Case study: a minibinder against a GNAT-family acetyltransferase

The target is an acetyltransferase of the GNAT family from Bacillota; the sequence shown may be a single domain of it.

Target sequence: MQIMNATEEDKDELLALYHAMIGGPCEWSETYPDENTIAFDLKNEDLFVMKNDAGEIIATISIDHDDAVESLTCWHEDQAPSGELSRLCVRKDMQGQGIAKQMMNYAGDVLKNRGMKGIHILVREGHVVALSTYAKIGFRTVGECDLFDKHFICMEKKF

Starting binder sequence, 73 residues: MKLSSLSEEQQRELRRAIYRDNKEDFKDFESTGKVDADALREILDTLGIEATPEEFDAFYDGMPEVIREELAQ

Backbone model:
Amino acid sequence: MQIMNATEEDKDELLALYHAMIGGPCEWSETYPDENTIAFDLKNEDLFVMKNDAGEIIATISIDHDDAVESLTCWHEDQAPSGELSRLCVRKDMQGQGIAKQMMNYAGDVLKNRGMKGIHILVREGHVVALSTYAKIGFRTVGECDLFDKHFICMEKKF
Amino acid sequence: MKLSSLSEEQQRELRRAIYRDNKEDFKDFESTGKVDADALREILDTLGIEATPEEFDAFYDGMPEVIREELAQ
């Protein structure tokens, strides 16, 4: 299994992977993440995929920079500049194997090489499995927010 | 966030996730039948989950059942 930058050739498969998660604890929809989200992340080289030996995408993660998220006051100064992780998804048949941790570590290393001092992520309130997983790998809850008509837990990790 | 903002189903999921992700903190359960309450409180604090003493006690009291279920797998 190998993690790499996604390309335009991956777009349809990525969209199908996101859509398979609709109705889950992330509360994704047909309008987010969508083709525009994928196109934006690809343009910025901020979209990463894990592929199996058959070339199938089994997981994805994005680096993001949302002005509303970056404006939150809960992020600590000693982790600035910090990069946002977003749109983490592991294919359902591959969950529970530590793949989410591998994806987050990979994207974290990308951000570290870009000069970031830390990483941060928003977690949907009630997604308790994600909260526990992220805390175990070193993220700490630093606040809460209401954005995008949803309530989120704000977590960060210092490099 | 408040522990009371989670449904009973979400609290059960949280107990499972805490055990699965922190097995070393609960390693003495098989020999003693006891859940380490200090460890559980520290984990909830790390997650940013607030609980009254009554809420914590109820959550704590549900841990043995969840751990037994995980061990039976």
């Amino acid at each position: 299994m190998q993690i790499m930058n996604a390309t335009e050739e991956d777009k349809d498969e990525l969209l199908a992977l996101y859509h398979a998660m609709i109705g889950g604890p992330c509360e994704w929809s047909e309008t987010y993440p969508d083709e525009n989200t994928i196109a934006f992340d690809l343009k910025n080289e901020d979209l990463f995929v894990m592929k199996n030996d058959a070339g199938e995408i089994i997981a994805t993660i994005s680096i993001d920079h949302d002005d509303a998220v970056e404006s939150l006051t809960c992020w600590h100064e000693d982790q600035a500049p910090s990069g946002e992780l977003s749109r983490l998804c592991v294919r359902k048949d591959m969950q529970g194997q530590g793949i989410a941790k591998q994806m987050m570590n990979y994207a974290g290393d990308v951000l570290k090489n870009r000069g970031m001092k830390g990483i941060h992520i928003l977690v949907r309130e009630g997604h308790v499995v994600a909260l526990s997983t992220y805390a175990k790998i070193g993220f700490r809850t630093v606040g809460e927010c209401d954005l995008f008509d949803k309530h989120f837990i704000c977590m960060e990790k210092k490099f | 966030m408040k522990l009371s903002s989670l449904s009973e189903e979400q609290q059960r999921e949280l107990r499972r996730a805490i055990y699965r992700d922190n097995k070393e903190d609960f390693k003495d359960f098989e020999s003693t039948g006891k859940v380490d309450a200090d460890a559980l409180r520290e984990i909830l604090d790390t997650l940013g989950i607030e609980a009254t003493p009554e809420e914590f006690d109820a959550f704590y009291d549900g841990m043995p059942e969840v751990i037994r279920e995980e061990l039976a797998q």

The structures and the binding outcomes described here were all computed by a model, and none was measured.

Trial 1 introduced the mutation Q10L in the binder's first helix. In comparison to the starting design, the binder carrying Q10L showed a predicted gain in affinity for the target. Q10 had made only marginal contact with the target's G126 and V128, and L10 touched the same two residues just as lightly. The contacts therefore do not account for the gain, although a hydrophobic side chain is plausibly more at ease than a polar one beside a valine. Q10L was carried forward into the working design.

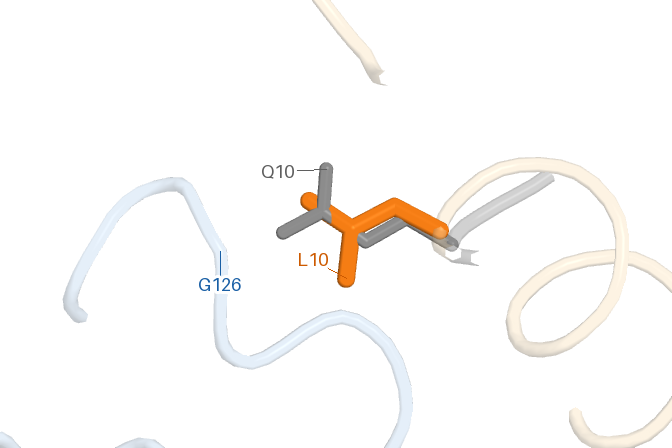
Q10L in close-up, with the old side chain in gray, the new one in orange and the target's G126 in blue. Throughout, dashed lines are the polar contacts of just the one model drawn; the text goes by what most predictions agree on, which may be fewer bonds.

Trial 2 combined D21G in the first helix with T46Y at the second. Probably, D21G/T46Y left the binder binding the target far less tightly, according to the prediction. In the working design, the side chain of D21 hydrogen-bonded to the target's S132 and to the backbone of T133, and it also lay against S132 and K136. T46 rested on the target's A135 and R140 while its backbone paired with that of T141. The model could not place the variant with confidence, so its new contacts cannot be read. Glycine has no side chain with which to replace the bonds of D21, which may explain part of the loss, but the trial does not separate the two mutations. The working design was kept.

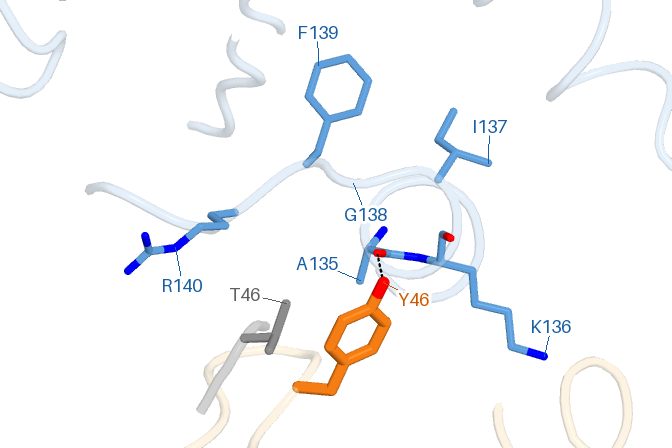
T46Y in close-up, near the target's A135, F139 and R140.

Trial 3 changed a loop residue near the binder's start, S5K. The predicted call was no difference, or close to it. S5 had made no lasting contact with the target, whereas K5 formed a salt bridge with the target's E125. The opposite charges suit each other, but the new bridge brought no visible benefit in the prediction, perhaps because a salt bridge at an exposed surface often gains little over contact with water. The working design kept S5.

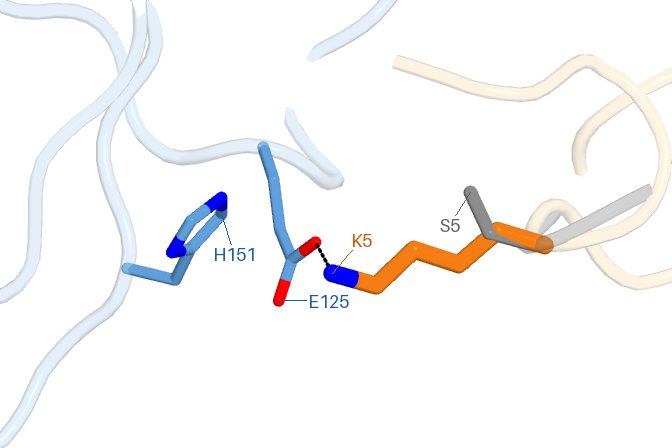
S5K in close-up, near the target's E125 and H151.

Trial 4 paired L47N, in the second helix, with G48D in the loop just after it. Introduced into this binder, L47N/G48D was predicted to be a severe setback for binding. L47 had lain against the target's L131 and A135, with its backbone hydrogen-bonded to T141, while G48 had touched T141 only slightly. No reliable placement was found for the variant. Asparagine is polar and would be a poor substitute for leucine against L131 and A135, a likely contributor to the loss, though the share due to G48D is unknown. The working design was unchanged.

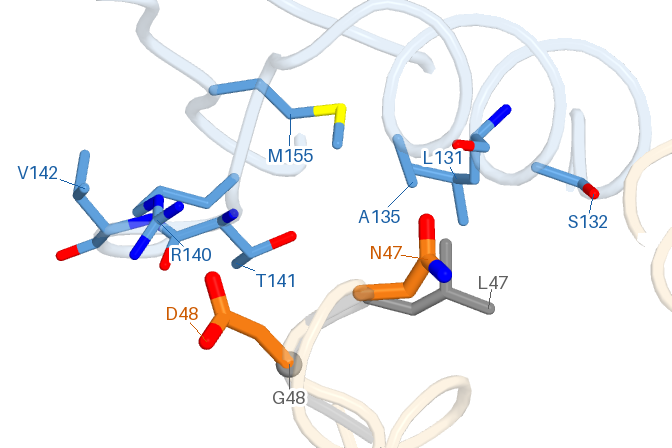
L47N and G48D in close-up, with the variant laid onto the earlier design's pose, near the target's L131, A135 and T141.

Trial 5 tested E13M in the first helix. In comparison to the working design, the binder carrying E13M showed a large predicted loss of affinity for the target. E13 had rested against the target's V128 and V129. Methionine, being hydrophobic, might have been expected to suit two valines, yet the model gave no trustworthy pose for the variant. The earlier contacts do not explain so large a loss. E13 was retained.

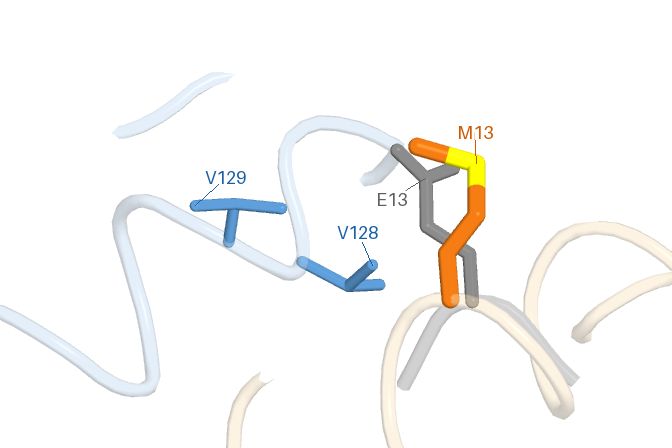
E13M in close-up, near the target's V128 and V129.

Trial 6 returned to the same position with E13R. Probably, E13R left the binder binding the target far less tightly, again as a prediction. The starting point was the same, E13 against the target's V128 and V129, and once more the variant could not be placed confidently. Arginine reverses the charge of glutamate, while methionine merely removes it. What the two replacements share is the loss of a negative charge, which may therefore matter here, although no charged partner for E13 appeared among its contacts. The working design stayed as it was.

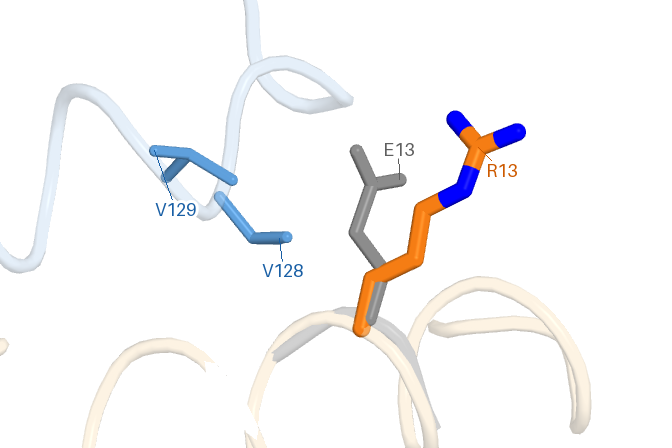
E13R in close-up, near the target's V128 and V129.

Trial 7 joined two mutations in the first helix, D21E and D25S. The predicted call was essentially no difference. E21 kept its place against the target's S132, T133 and K136, hydrogen-bonded to T133 and gained a salt bridge with K101. In exchange, the hydrogen bonds of D21 to S132 and to the backbone of T133 disappeared, as did one from the backbone of the binder's A17 to S132. Position 25 had no lasting contact before or after. The longer acid probably exchanged one set of polar contacts for another of similar worth. The working design kept D21 and D25.

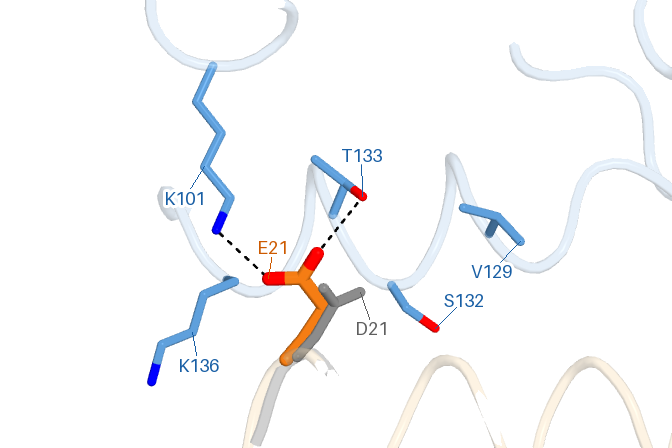
D21E in close-up, near the target's K101, S132, T133 and K136.

Trial 8 combined S5K in the loop with T46I at the second helix. Introduced into this binder, S5K/T46I was predicted to be an improvement for binding. K5 again formed its salt bridge with the target's E125. I46 kept every contact that T46 had made, lying against A135 and R140 with its backbone paired to T141. Because S5K alone had made almost no difference on the same background, T46I probably supplied much of the gain, unless the two act together. Isoleucine is more hydrophobic than threonine, which may suit A135. Both mutations were carried forward.

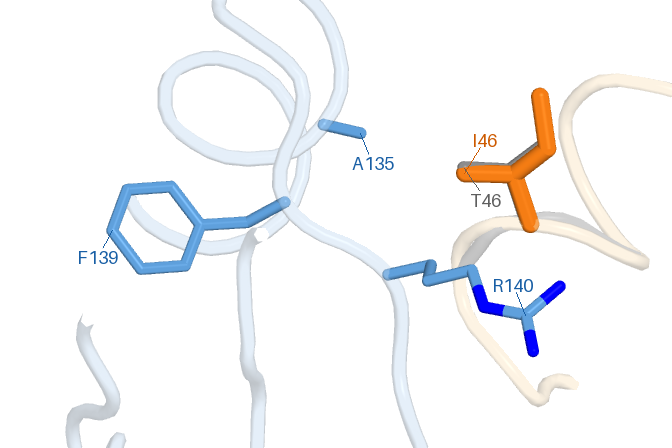
T46I in close-up, near the target's A135, F139 and R140.

Trial 9 altered two neighbours in the first helix, E13Y and L14E. In comparison to the working design, the binder carrying E13Y/L14E showed a large predicted loss of affinity for the target. E13 had rested on the target's V128 and V129, and L14 on V128. The variant had no dependable pose. Putting a charged glutamate where a leucine had met a valine is a likely cause of trouble, but E13Y changed at the same time, so the loss cannot be assigned to either. The working design was kept.

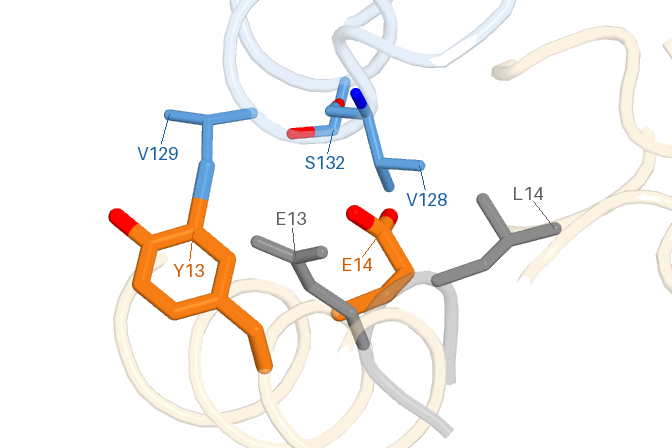
E13Y and L14E in close-up, near the target's V128, V129 and S132.

Trial 10 brought together N22W in the first helix and L47M in the second. Probably, N22W/L47M left the binder binding the target more tightly, by the model's estimate. N22 had only grazed the target's S132 and K136; W22 hydrogen-bonded to S132 and lay against A135 and K136. M47 kept the contact with L131 and the backbone hydrogen bond to T141, and reached S132 as well. The binder's D21 also gained a hydrogen bond to T133 and contact with it. The larger surface of tryptophan may have helped, but the trial does not divide the credit. Both mutations entered the working design.

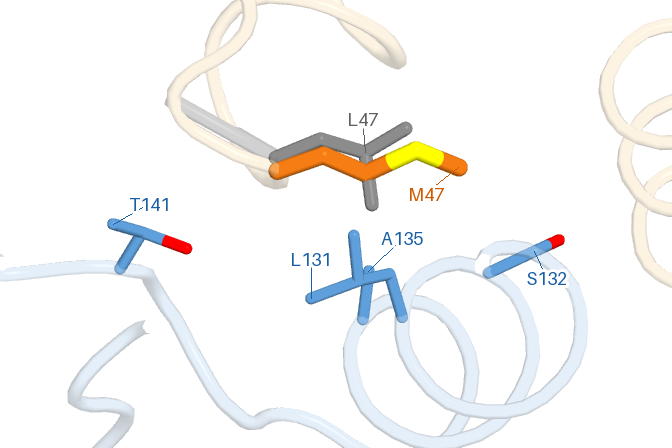
L47M in close-up, near the target's L131, S132, A135 and T141.

Trial 11 tested E13L with W22P, both in the first helix. The predicted call was worse. L13 still lay against the target's V128 and V129, as E13 had. P22 kept contact with K136 but lost A135 and the hydrogen bond to S132, and D21 lost its bonds to S132 and to the backbone of T133. New backbone hydrogen bonds from the binder's A17 and I18 to K136, and contact between I43 and A135, did not make up the difference. Proline tends to disrupt helices, which may have disturbed this stretch, though E13L could also have contributed. The working design was unchanged.

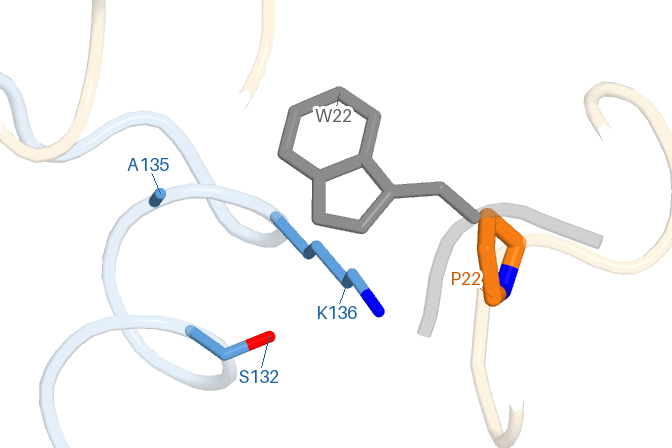
W22P in close-up, near the target's S132, A135 and K136.

Trial 12 changed the leucine gained in the first trial, L10I. Introduced into this binder, L10I was predicted to be a nearly neutral change for binding. I10 settled more firmly against the target's V128, but the binder's L6 lost its own contact with that valine. Leucine and isoleucine are similar in size and hydrophobicity, which probably explains the small effect. The working design kept L10.

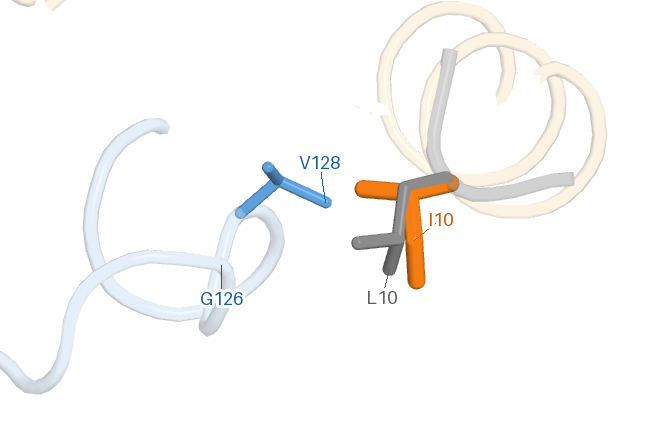
L10I in close-up, near the target's G126 and V128.

Trial 13 combined M1K, at the very start of the binder, with L10F in the first helix. In comparison to the working design, the binder carrying M1K/L10F showed a predicted loss of affinity for the target. M1 had lain against the target's E125 and I153, with its backbone hydrogen-bonded to E144. K1 kept that backbone bond and formed a salt bridge with E125, but K5 lost its own bridge to the same glutamate, and the contact with I153 was gone. F10 touched G126 and V128 as lightly as L10 had, and the binder's E24 gained a salt bridge with K136. One likely reason is that K1 merely took over a partner already in use while giving up a hydrophobic contact; the part played by L10F is unresolved. The working design was kept.

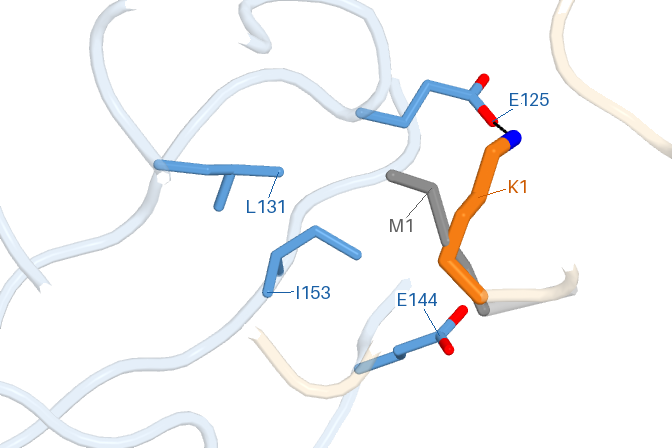
M1K in close-up, near the target's E125, E144 and I153.

Trial 14 paired D21E with W22N, restoring the original asparagine at position 22. Probably, D21E/W22N left the binder binding the target about as tightly, in the model's prediction. E21 formed a salt bridge with the target's K101 and kept its hydrogen bond to T133, but lost those to S132 and to the backbone of T133. N22 returned to slight contact with S132 and K136, without the tryptophan's hydrogen bond or its contact with A135. The new salt bridge may have offset these losses. The result leaves open how much W22 contributes on its own. The working design kept D21 and W22.

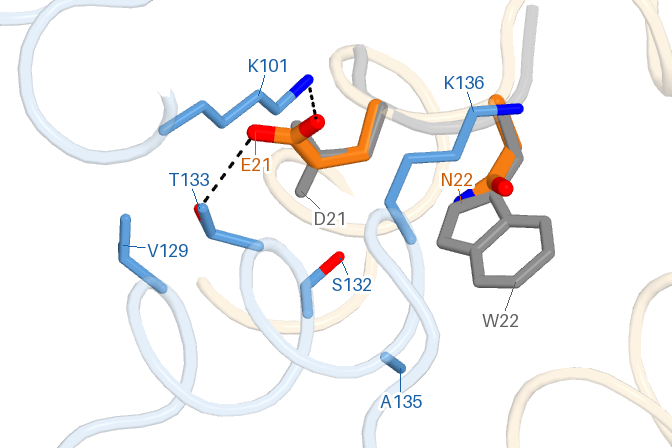
D21E and W22N in close-up, near the target's K101, S132, T133, A135 and K136.

Trial 15 tested L14Y in the first helix. The predicted call was worse. Y14 stayed against the target's V128 and reached L131 too, yet contacts elsewhere in the binder gave way: the salt bridge of K5 with E125, the contact of L6 with V128 and that of E13 with V129. The bulkier tyrosine probably fitted only at its neighbours' expense. L14 was retained.

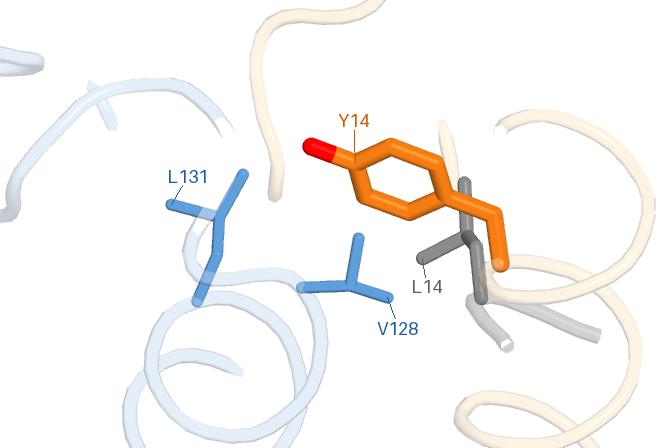
L14Y in close-up, near the target's V128 and L131.

Trial 16 joined K5N with A51P, both in loops. Introduced into this binder, K5N/A51P was predicted to be roughly neutral for binding. N5 lost the salt bridge with the target's E125 and only brushed against that residue, since asparagine carries no charge. Position 51 had no lasting contact either way. The small effect suggests that the bridge contributes little, unless A51P masked a loss. The working design kept K5 and A51.

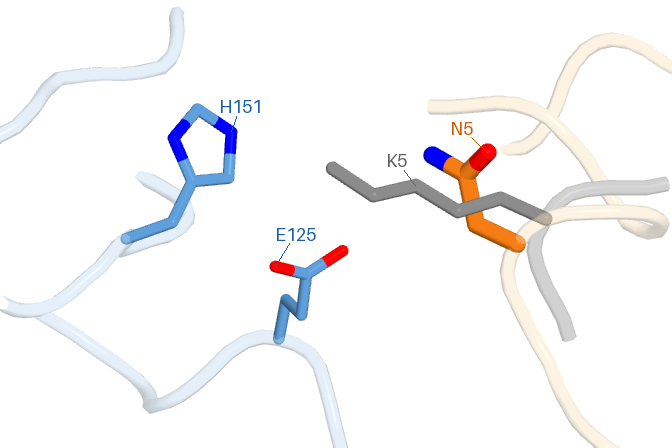
K5N in close-up, near the target's E125 and H151.

Trial 17 changed D21Q and W22H, adjacent residues in the first helix. In comparison to the working design, the binder carrying D21Q/W22H showed a predicted loss of affinity for the target. Q21 still lay against the target's S132, T133 and K136 and hydrogen-bonded to T133, but the bonds to S132 and to the backbone of T133 were lost. H22 kept contact with K136 alone, without A135 or the hydrogen bond to S132. Glutamine lacks the negative charge of aspartate, a possible handicap beside K136, though the two mutations cannot be separated. The working design stood.

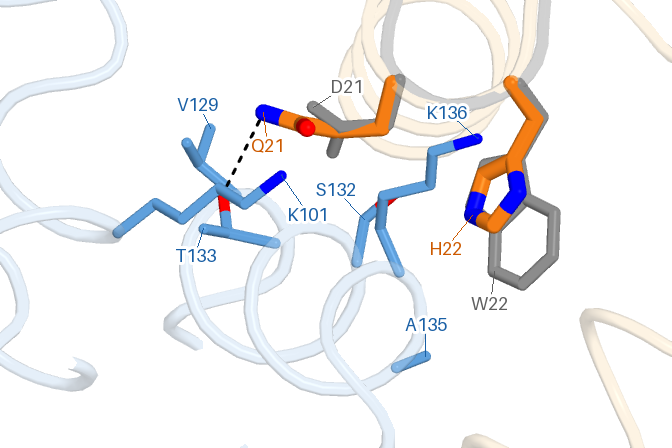
D21Q and W22H in close-up, near the target's S132, T133, A135 and K136.

The best design overall was thus the one reached in trial 10, carrying Q10L/S5K/T46I/N22W/L47M. It was predicted to bind far more tightly than the starting design, and its interface was modelled with confidence.

Final binder sequence: MKLSKLSEELQRELRRAIYRDWKEDFKDFESTGKVDADALREILDIMGIEATPEEFDAFYDGMPEVIREELAQ

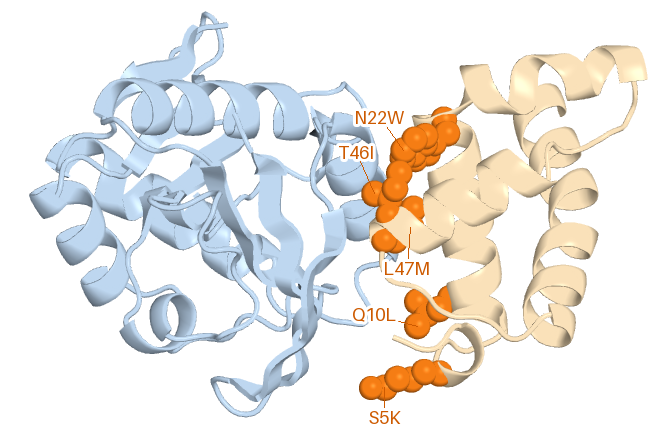
The whole final complex, with the target in pale blue, the binder in pale orange and the side chains that differ from the start as orange spheres.

What this target wants from a binder, so far as the predictions show, is a first helix set against V128, V129, S132, T133 and K136, and a second that meets L131, A135, R140 and T141. On the first helix, position 14 favors leucine against V128; tyrosine was predicted to be worse, and glutamate failed alongside E13Y. Position 13 favors glutamate, since all four replacements tried were predicted to lose affinity, two of them on their own, for reasons the contacts do not settle. Position 21 favors an acid: aspartate and glutamate served about equally in the combinations tried, while glycine and glutamine appeared only in losing pairs. Position 10 favors leucine or isoleucine, though its contacts are slight. Tryptophan at position 22 belonged to a winning pair, but its own worth is uncertain, because asparagine with D21E did about as well.

On the second helix, the predictions favor hydrophobic side chains: isoleucine at position 46, and leucine or methionine at 47, where asparagine was part of a large predicted loss. In the loop at the binder's start, methionine at position 1 meets E125 and I153, and a lysine there seems of little use when K5 already pairs with E125. That K5 bridge is itself optional by these predictions. The changes to avoid are a lost negative charge at position 13, a bulkier side chain at 14 and, with less certainty, proline at 22 or a polar residue at 47.